A binder for this site on hemerythrin from Magelona berkeleyi faces a mixed chemical problem. Aromatic rings and small aliphatic side chains lie across helices and loops, interspersed with hydroxyl and charged groups. Covering the nonpolar surface releases water, but any polar group buried along with it needs a new partner.

Target sequence: MPSYKCPEPYVWDCSFRTFYQQIDEDHKGLFLATFTVAAFPFSKSALKNLNAVMIQHFVNEENIMKRAEYVGFPEHKKIHDEFLAKLAGFSCPVGQGDIDFAKQWLVDHVKNIDFKYKRQL

The starting design is a helical minibinder of 84 residues: MARELSPEELEEALEEGRESPDGKIEFLLLVLKRDPERYRAFRRYTGGSDRELKRFIRRHLSRRFLKELFEDAVEYVEEERRRR

Predicted structure:
């Protein structure tokens, strides 16, 4: 799977557009939450917020996939579950390696995995 | 290099942070400056100035979350001072 360049600043831009309004709005929030942890790795509130918005987004996205009977849903959910498990292992102060991992994961997930469902939901 | 705040400067920043969202943003900037490498990276990413960095925070963080982040930053700074 290709690795994409993280945006600078770490903010959602049109290259990440899936064209599903709820999903695109969720993704904007994920970029912001990830940036906030990167800026303030000591903050338990920033990390808790990232976990919360990620969980809610995955629930939203998975419900959309299920309603559309998207054939890729089981594999997509497995990827989501694996990331939530890794994220749950983060602790404050969040290490730079964990920050870099989360930033890169989000960019690559949207463009490599989410883009597979374009025009199919 | 970022310098440490005097006790008076820190107390003034804390009081301003308790009183307003802009004060909270100023305090968060001071906390970022305690890690000069991270501060310079984020400053560059948000436009190359403190003004642009503060504008980014102001535009993208809700008042509720800003309050929570401020409280964590206060705890972090107080904990660091106790360990010295």
């Amino acid at each position: 799977m290709p690795s994409y360049k993280c945006p600078e600043p770490y903010v959602w831009d049109c290259s990440f557009r899936t064209f599903y309004q709820q999903i695109d709005e969720d993704h904007k929030g994920l970029f912001l939450a990830t940036f906030t942890v990167a800026a303030f790795p000591f903050s338990k509130s920033a990390l808790k917020n990232l976990n919360a918005v990620m969980i809610q987004h995955f629930v939203n996205e998975e419900n959309i996939m299920k309603r559309a009977e998207y054939v890729g849903f089981p594999e997509h959910k497995k990827i989501h579950d694996e990331f939530l498990a890794k994220l749950a292992g983060f602790s404050c102060p969040v290490g730079q390696g964990d920050i870099d991992f989360a930033k890169q994961w989000l960019v690559d997930h949207v463009k490599n995995i989410d883009f597979k469902y374009k025009r199919q939901l | 290099m970022a310098r440490e705040l005097s006790p008076e400067e820190l107390e003034e920043a804390l009081e301003e942070g308790r009183e307003s969202p802009d004060g909270k943003i100023e305090f968060l900037l001071l906390v970022l400056k305690r890690d000069p490498e991270r501060y310079r990276a984020f400053r560059r990413y948000t436009g190359g100035s403190d003004r642009e960095l503060k504008r980014f925070i102001r535009r993208h963080l809700s008042r509720r979350f800003l309050k929570e982040l401020f409280e964590d930053a206060v705890e972090y700074v107080e904990e660091e001072r106790r360990r010295r």

All structures and shifts in binding described here are computed, and none has been checked by measurement. Each design is made from, and compared with, the best so far, called the parent. Changed residues always belong to the binder, and the residues they touch belong to the target.

## Design 1: F42L/F56Y

Binder Phe42 in helix 3 covers target Phe35, Ala38 and Ala39, and Phe56 in helix 4 also meets Phe35. F42L/F56Y leaves predicted binding about level, so the parent stays. The leucine keeps only Phe35, and the tyrosine grazes target Val11 and Leu32. Binder Arg38 takes over both alanines, which may compensate.

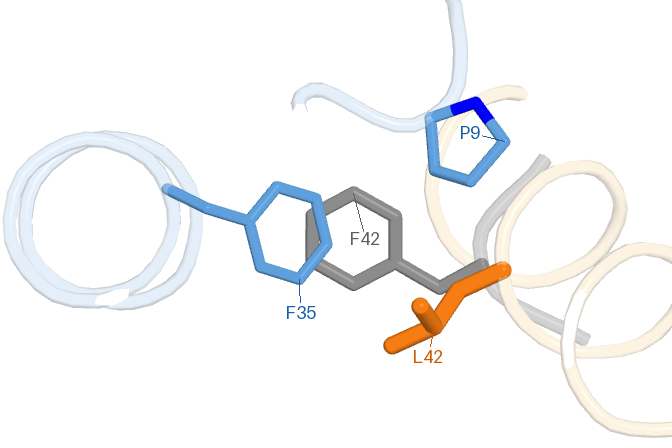
F42L near target Pro9 and Phe35 (blue), with the old side chain gray, the new one orange and the parent laid onto the new pose. In every panel, a dashed line is a polar contact in that particular model; the text follows the consensus of the predictions, so the two can differ.

## Design 2: D72E/A73R

In helix 5, Asp72 hydrogen-bonds to target Ser43 and Ser45, while Ala73 sits against target Phe42. D72E/A73R is computed to be strongly unfavorable. No reliable bound arrangement emerges, so there are no new contacts to read. Arginine may be too bulky for the alanine's place, though neither change is isolated.

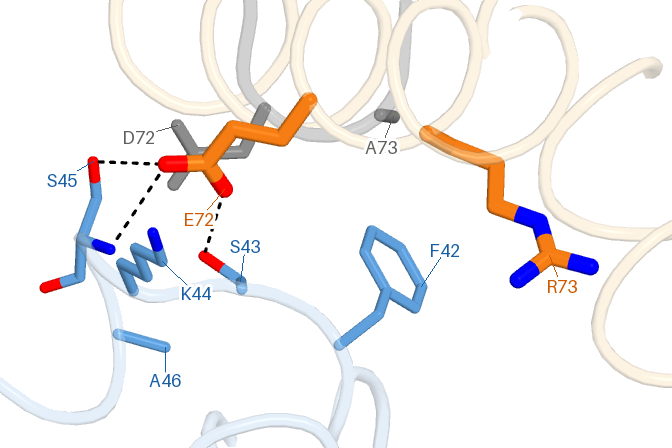
D72E/A73R with the target stretch from Phe42 to Ala46.

## Design 3: R38F/L69Q

Arg38 in helix 3 rests on target Pro41, and Leu69 in helix 5 on target Phe40. Together, R38F/L69Q brings a large predicted loss. The new ring reaches target Pro41, Phe42 and Pro93, while the glutamine leaves Phe40 to hydrogen-bond with Ser43. That bond may be a poor trade for nonpolar cover.

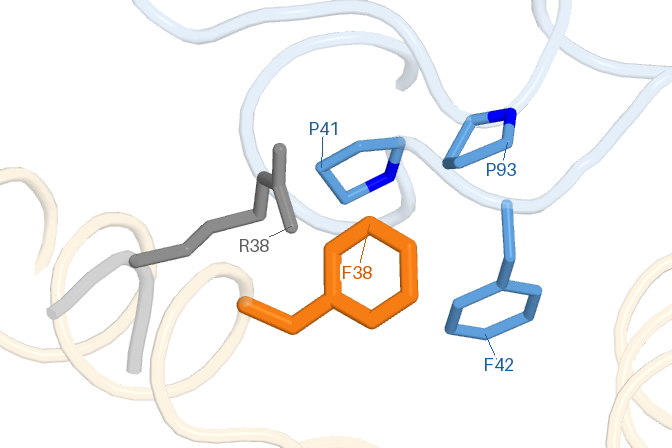
R38F with target Pro41, Phe42 and Pro93, the parent overlaid on the new pose.

## Design 4: L32V/F56L

L32V/F56L shrinks binder Leu32 in helix 2, which only brushes target Ala39, and Phe56, which lies on target Phe35. The computed effect is neutral. Valine meets target Phe40, leucine retains Phe35, and binder Tyr45 gains a hydrogen bond to target Asp100. Smaller nonpolar side chains seem adequate in this pairing, but are not kept.

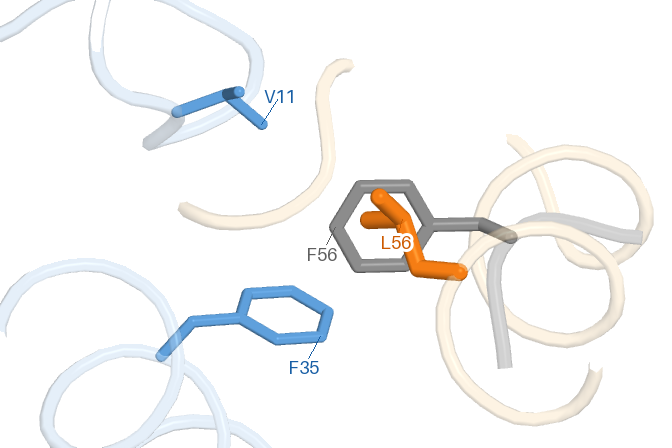
F56L beside target Val11 and Phe35.

## Design 5: L32S/D72E

Binder Leu32, at the edge of target Ala39, becomes serine, and Asp72, bonded to target Ser43 and Ser45, becomes glutamate. This design is predicted to bind much more weakly. Glutamate still bonds to both serines, and Ser32 remains peripheral, so the contacts explain little. Losing a nonpolar side chain might loosen the binder's own packing.

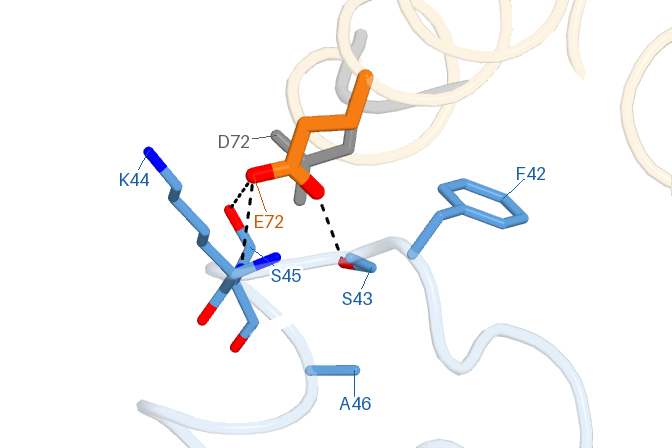
D72E alongside target Ser43, Lys44 and Ser45.

## Design 6: L61V/F65L

Leu61, in a binder loop, skims target Leu32 and Thr36, while Phe65 in helix 5 spans target Thr36, Ser45, Ala46 and Asn49. L61V/F65L makes no clear predicted difference, and the parent stands. Valine has no lasting contact, and the new leucine keeps Ser45 and Asn49. Binder Leu69 picks up target Ala46, perhaps offsetting the lost coverage.

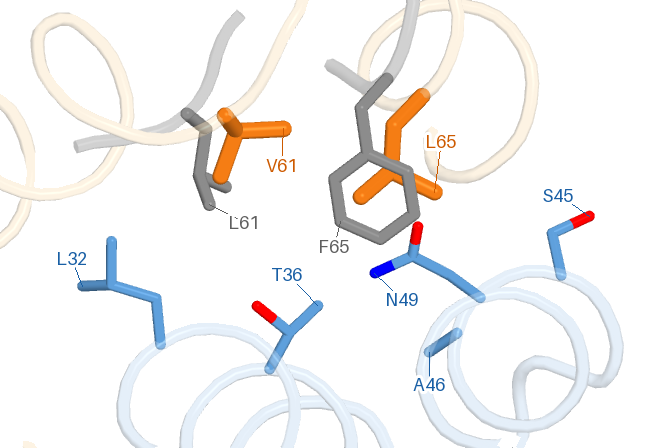
L61V/F65L with target Leu32, Thr36, Ser45, Ala46 and Asn49.

## Design 7: L53Q/F56I

Both changes fall in helix 4, where Leu53 has no stable target contact and Phe56 touches target Phe35. L53Q/F56I is a predicted gain and becomes the parent. Neither new residue holds a contact, although binder Arg44, Tyr45 and Leu69 gain packing against target Glu8, Val11 and Ala46, respectively. The benefit may be indirect, through the way the helices settle, and cannot be assigned to either change.

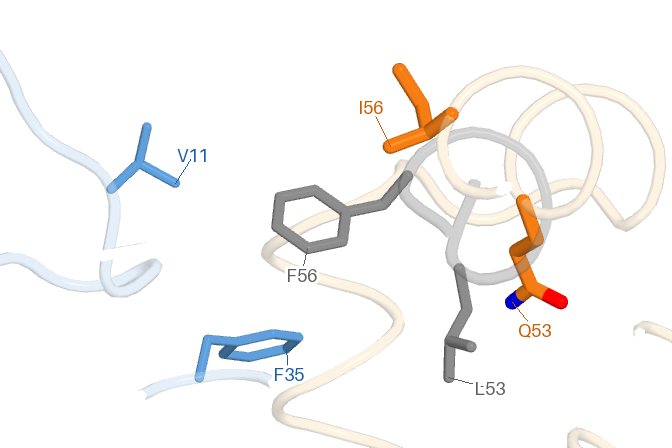
L53Q/F56I with target Val11 and Phe35.

## Design 8: L32I/A41I

In this parent, binder Leu32 lies against target Ala39, and Ala41 in helix 3 just reaches target Phe35. L32I/A41I is expected to hurt. Ile32 moves to target Phe40, and Ile41 grazes Gln96. Binder Tyr45 loses target Pro9 and Val11, suggesting that the branched side chains disturb the seating of helix 3.

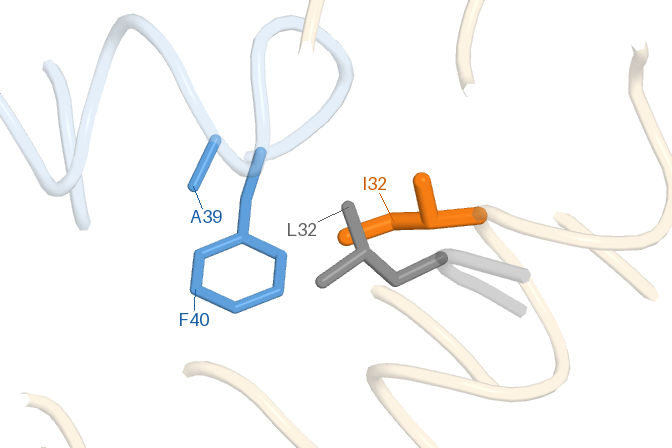
L32I next to target Ala39 and Phe40.

## Design 9: L28V/Y45L

Leu28 in helix 2 touches target Phe40, and Tyr45 in helix 3 covers target Pro9, Val11 and Phe35. Shortening both with L28V/Y45L is computed to be unfavorable. Valine keeps Phe40, but the binder shifts and Leu45 lands on target Phe35, Ala38 and Ala39. Leucine may lack the reach to hold the target's Pro9 loop.

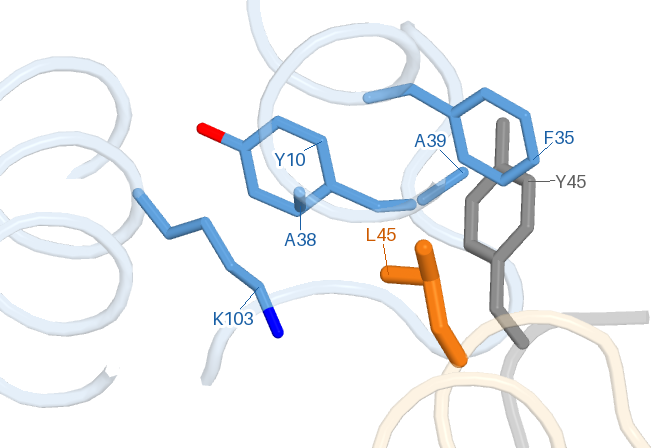
Y45L with target Tyr10, Phe35, Ala38 and Ala39, the parent overlaid on the new pose.

## Design 10: D72N/A73Q

Asp72 bonds to target Ser43 and Ser45 and the backbone of Lys44 and Ser45, with Ala73 against target Phe42. The predicted loss from D72N/A73Q is large. The binder can no longer be placed with confidence. An amide may replace the carboxylate poorly among hydrogen-bond donors, or glutamine may crowd the target ring.

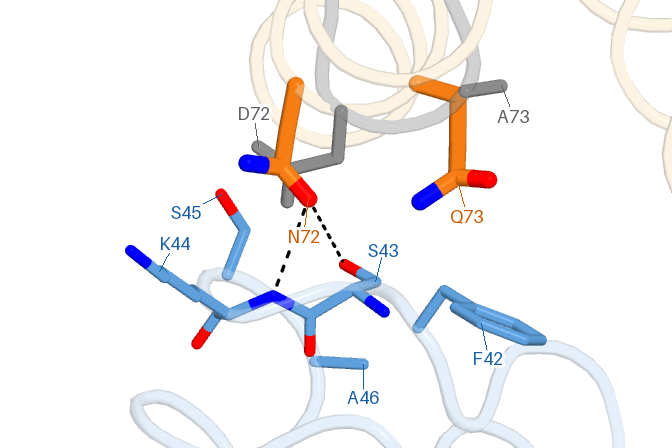
D72N/A73Q with target residues Phe42 through Ala46.

## Design 11: V31I/H60F

Val31 in helix 2 meets target Phe42, and His60 in helix 4 meets target Leu32. With V31I/H60F, the design is predicted to bind more weakly. Both larger residues keep the same partners, so the contacts leave this result unexplained.

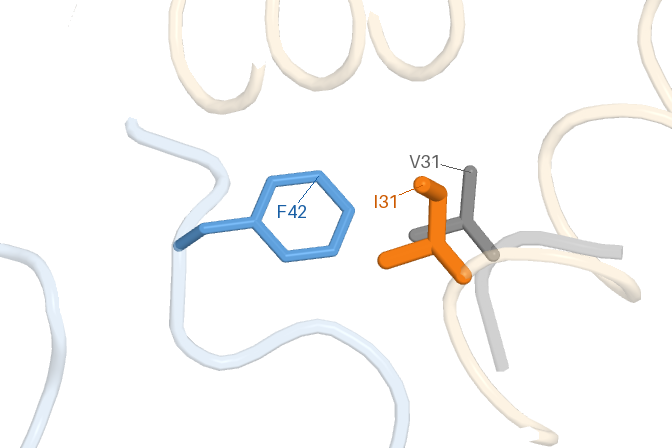
V31I against target Phe42.

## Design 12: L28W/F65M

L28W/F65M replaces the leucine on target Phe40 and the ring spanning target Thr36, Ser45, Ala46 and Asn49. The pair is expected to hurt. The binder repositions, with tryptophan lying on target Leu32 and Phe35 and hydrogen-bonding to Thr36, while methionine retains only Asn49. The indole may be too large for the old seat, or the lost ring may have steadied it.

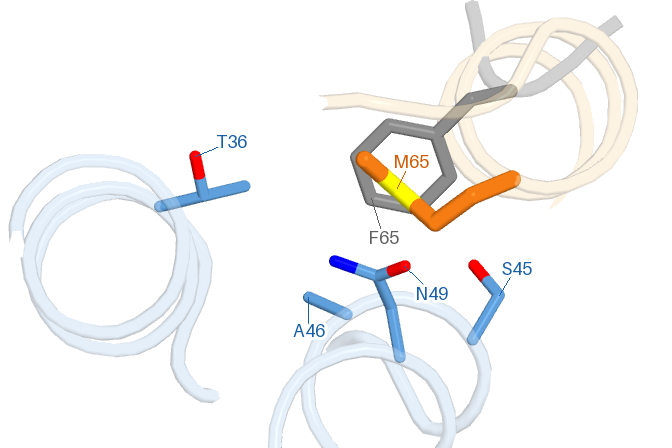
F65M with target Thr36, Ser45, Ala46 and Asn49.

## Design 13: Y45R/I56F

Binder Tyr45 lies across target Pro9, Val11 and Phe35, whereas Ile56 makes no persistent contact. Y45R/I56F is computed to be favorable and is carried forward. Arginine keeps the tyrosine's partners, plausibly through its long aliphatic stem, and the restored Phe56 covers target Leu32 and Phe35. The added nonpolar burial may help, though the two changes are not separated.

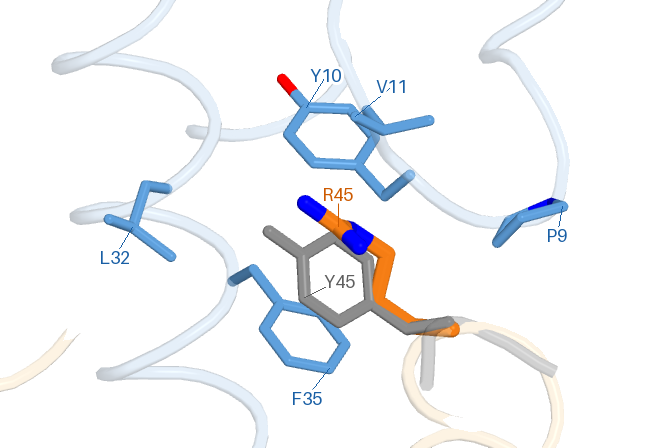
Y45R among target Pro9, Tyr10, Val11, Leu32 and Phe35.

## Design 14: L14K/L61F

Leu14 in helix 1 has no regular target partner, and loop residue Leu61 scarcely reaches target Thr36. L14K/L61F yields a predicted gain, making this the parent. Lysine stays off the interface, while the new ring settles against target Thr36 and Phe40. Filling that space is a plausible cause, but an indirect contribution from lysine remains possible.

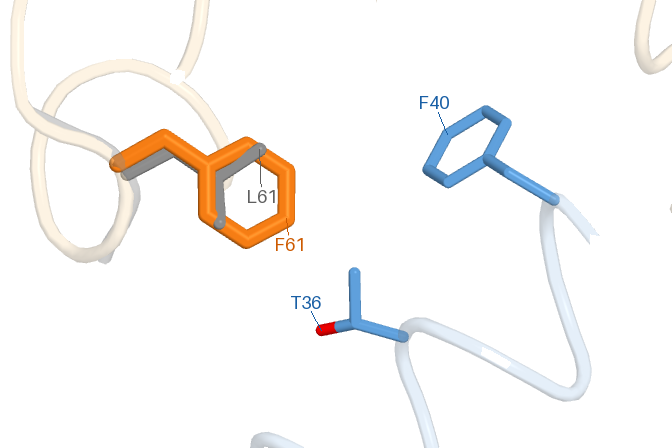
L61F beside target Thr36 and Phe40.

## Design 15: E4R/P21L

Neither Glu4, in the binder's opening loop, nor Pro21 in helix 2 engages the target. Predicted binding is essentially unchanged by E4R/P21L, which is not kept. Binder Leu32 regains target Ala39, but both new residues stay out of contact, probably why they matter little.

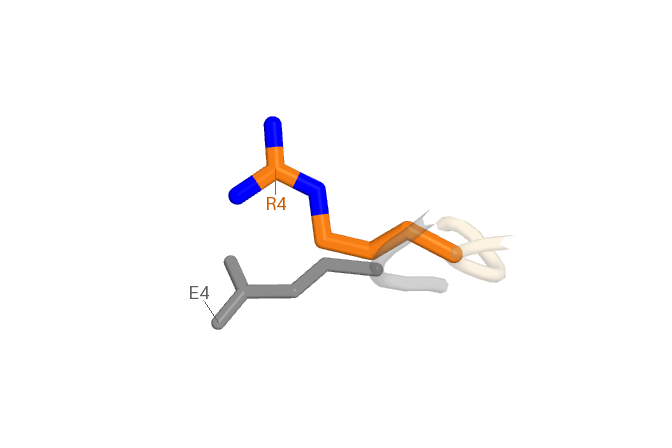
E4R, with no target residue near enough to draw.

## Design 16: R44Y/R45F

In helix 3, Arg44 forms a salt bridge with target Glu8, and Arg45 covers target Pro9, Val11 and Phe35. R44Y/R45F is computed to be unfavorable. Phenylalanine adds target Tyr10 and Leu32, but tyrosine only brushes Glu8 and Pro9, and binder Phe56 loses target Phe35. The wider aromatic contact apparently fails to repay the lost charge pairing and packing.

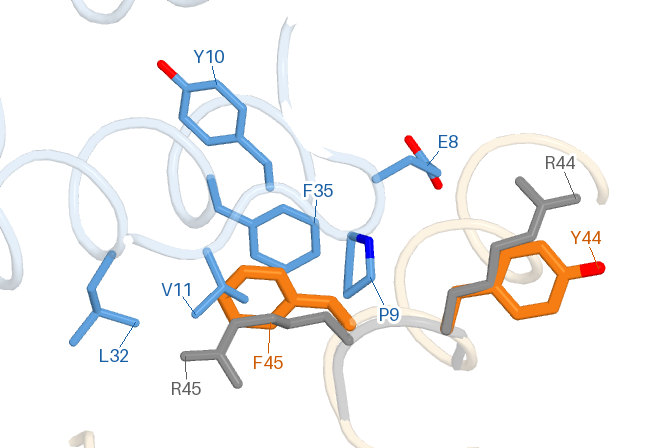
R44Y/R45F with target Glu8 through Val11, Leu32 and Phe35.

## Design 17: F42M/L69V

Binder Phe42 rests on target Phe35, and Leu69 on target Phe40. F42M/L69V is expected neither to help nor to hurt, leaving the parent in place. Each replacement keeps its aromatic partner, suggesting that nonpolar character matters more here than exact shape.

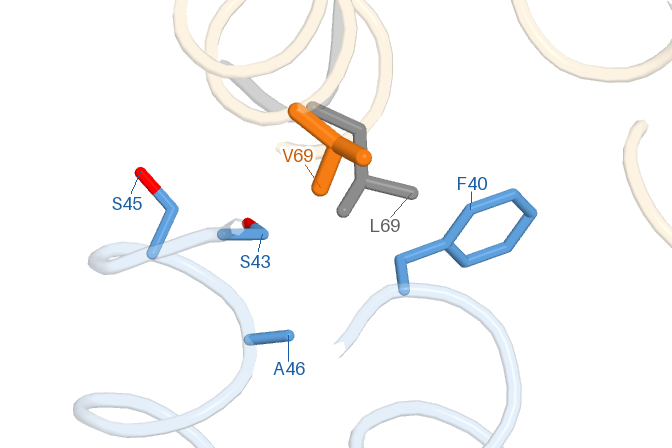
L69V with target Phe40, Ser43, Ser45 and Ala46.

## Design 18: R38V/D72E

Binder Arg38 touches target Ala39 and Pro41, and Asp72 hydrogen-bonds along target Ser43 to Ser45. R38V/D72E is computed to be about neutral and is not adopted. Valine keeps Ala39, glutamate bonds to both serines, and binder Glu68 adds a bond to target Ser45. Glutamate thus seems acceptable in this setting, which casts suspicion on its earlier companions, A73R and L32S, although the parent differs.

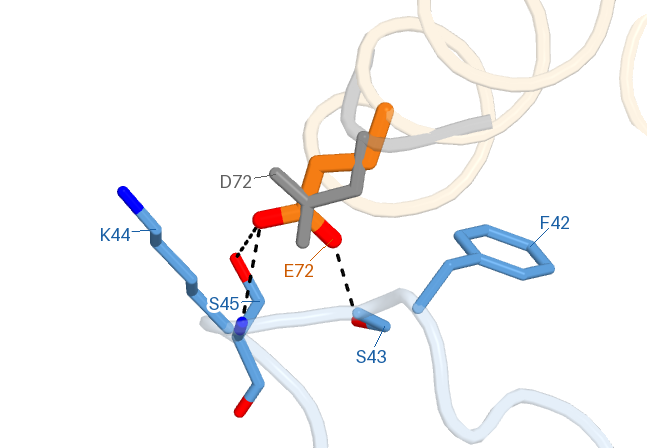
D72E with target Phe42, Ser43, Lys44 and Ser45.

## The overall best and its interface

Design 14 is the best overall, with a large predicted gain over the start. It carries L14K/Y45R/L53Q/L61F, position 56 having returned to phenylalanine, and its interface is modelled with confidence.

Final sequence: MARELSPEELEEAKEEGRESPDGKIEFLLLVLKRDPERYRAFRRRTGGSDREQKRFIRRHFSRRFLKELFEDAVEYVEEERRRR

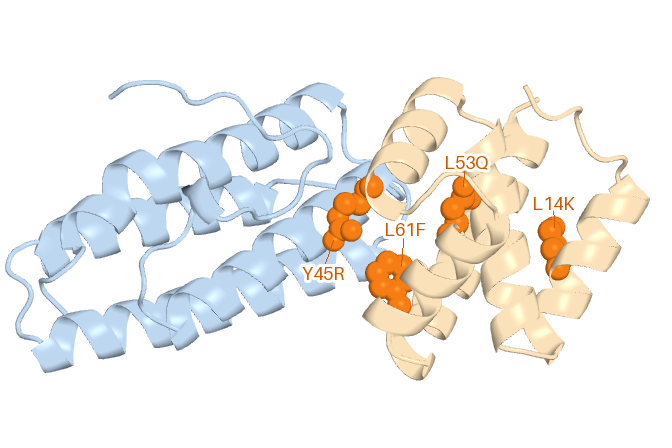
The final complex, with the target pale blue, the binder pale orange and side chains that differ from the start as orange spheres.

The predictions favor nonpolar cover for the target's phenylalanines. Binder Phe42, Arg45 and Phe56 surround target Phe35; binder Leu28, Phe61 and Leu69 meet target Phe40; and binder Val31, Ala73 and Tyr76 enclose target Phe42. Binder positions 42, 56, 65 and 69 tolerate other nonpolar side chains.

At the polar edges, they favor a carboxylate at binder position 72 for target Ser43, Ser45 and the nearby backbone, arginine at 44 opposite target Glu8, and a side chain at 45 long enough to reach target Pro9 and Val11.

Because every design pairs two changes, the warnings are inferences. The predictions argue against bulk at binder position 73, polar replacements at 32 or 69, resizing Leu28, and removing the charge at 44 or 72. They also give no general reward for larger hydrophobic residues, which appear most useful where they fill open space without displacing existing contacts.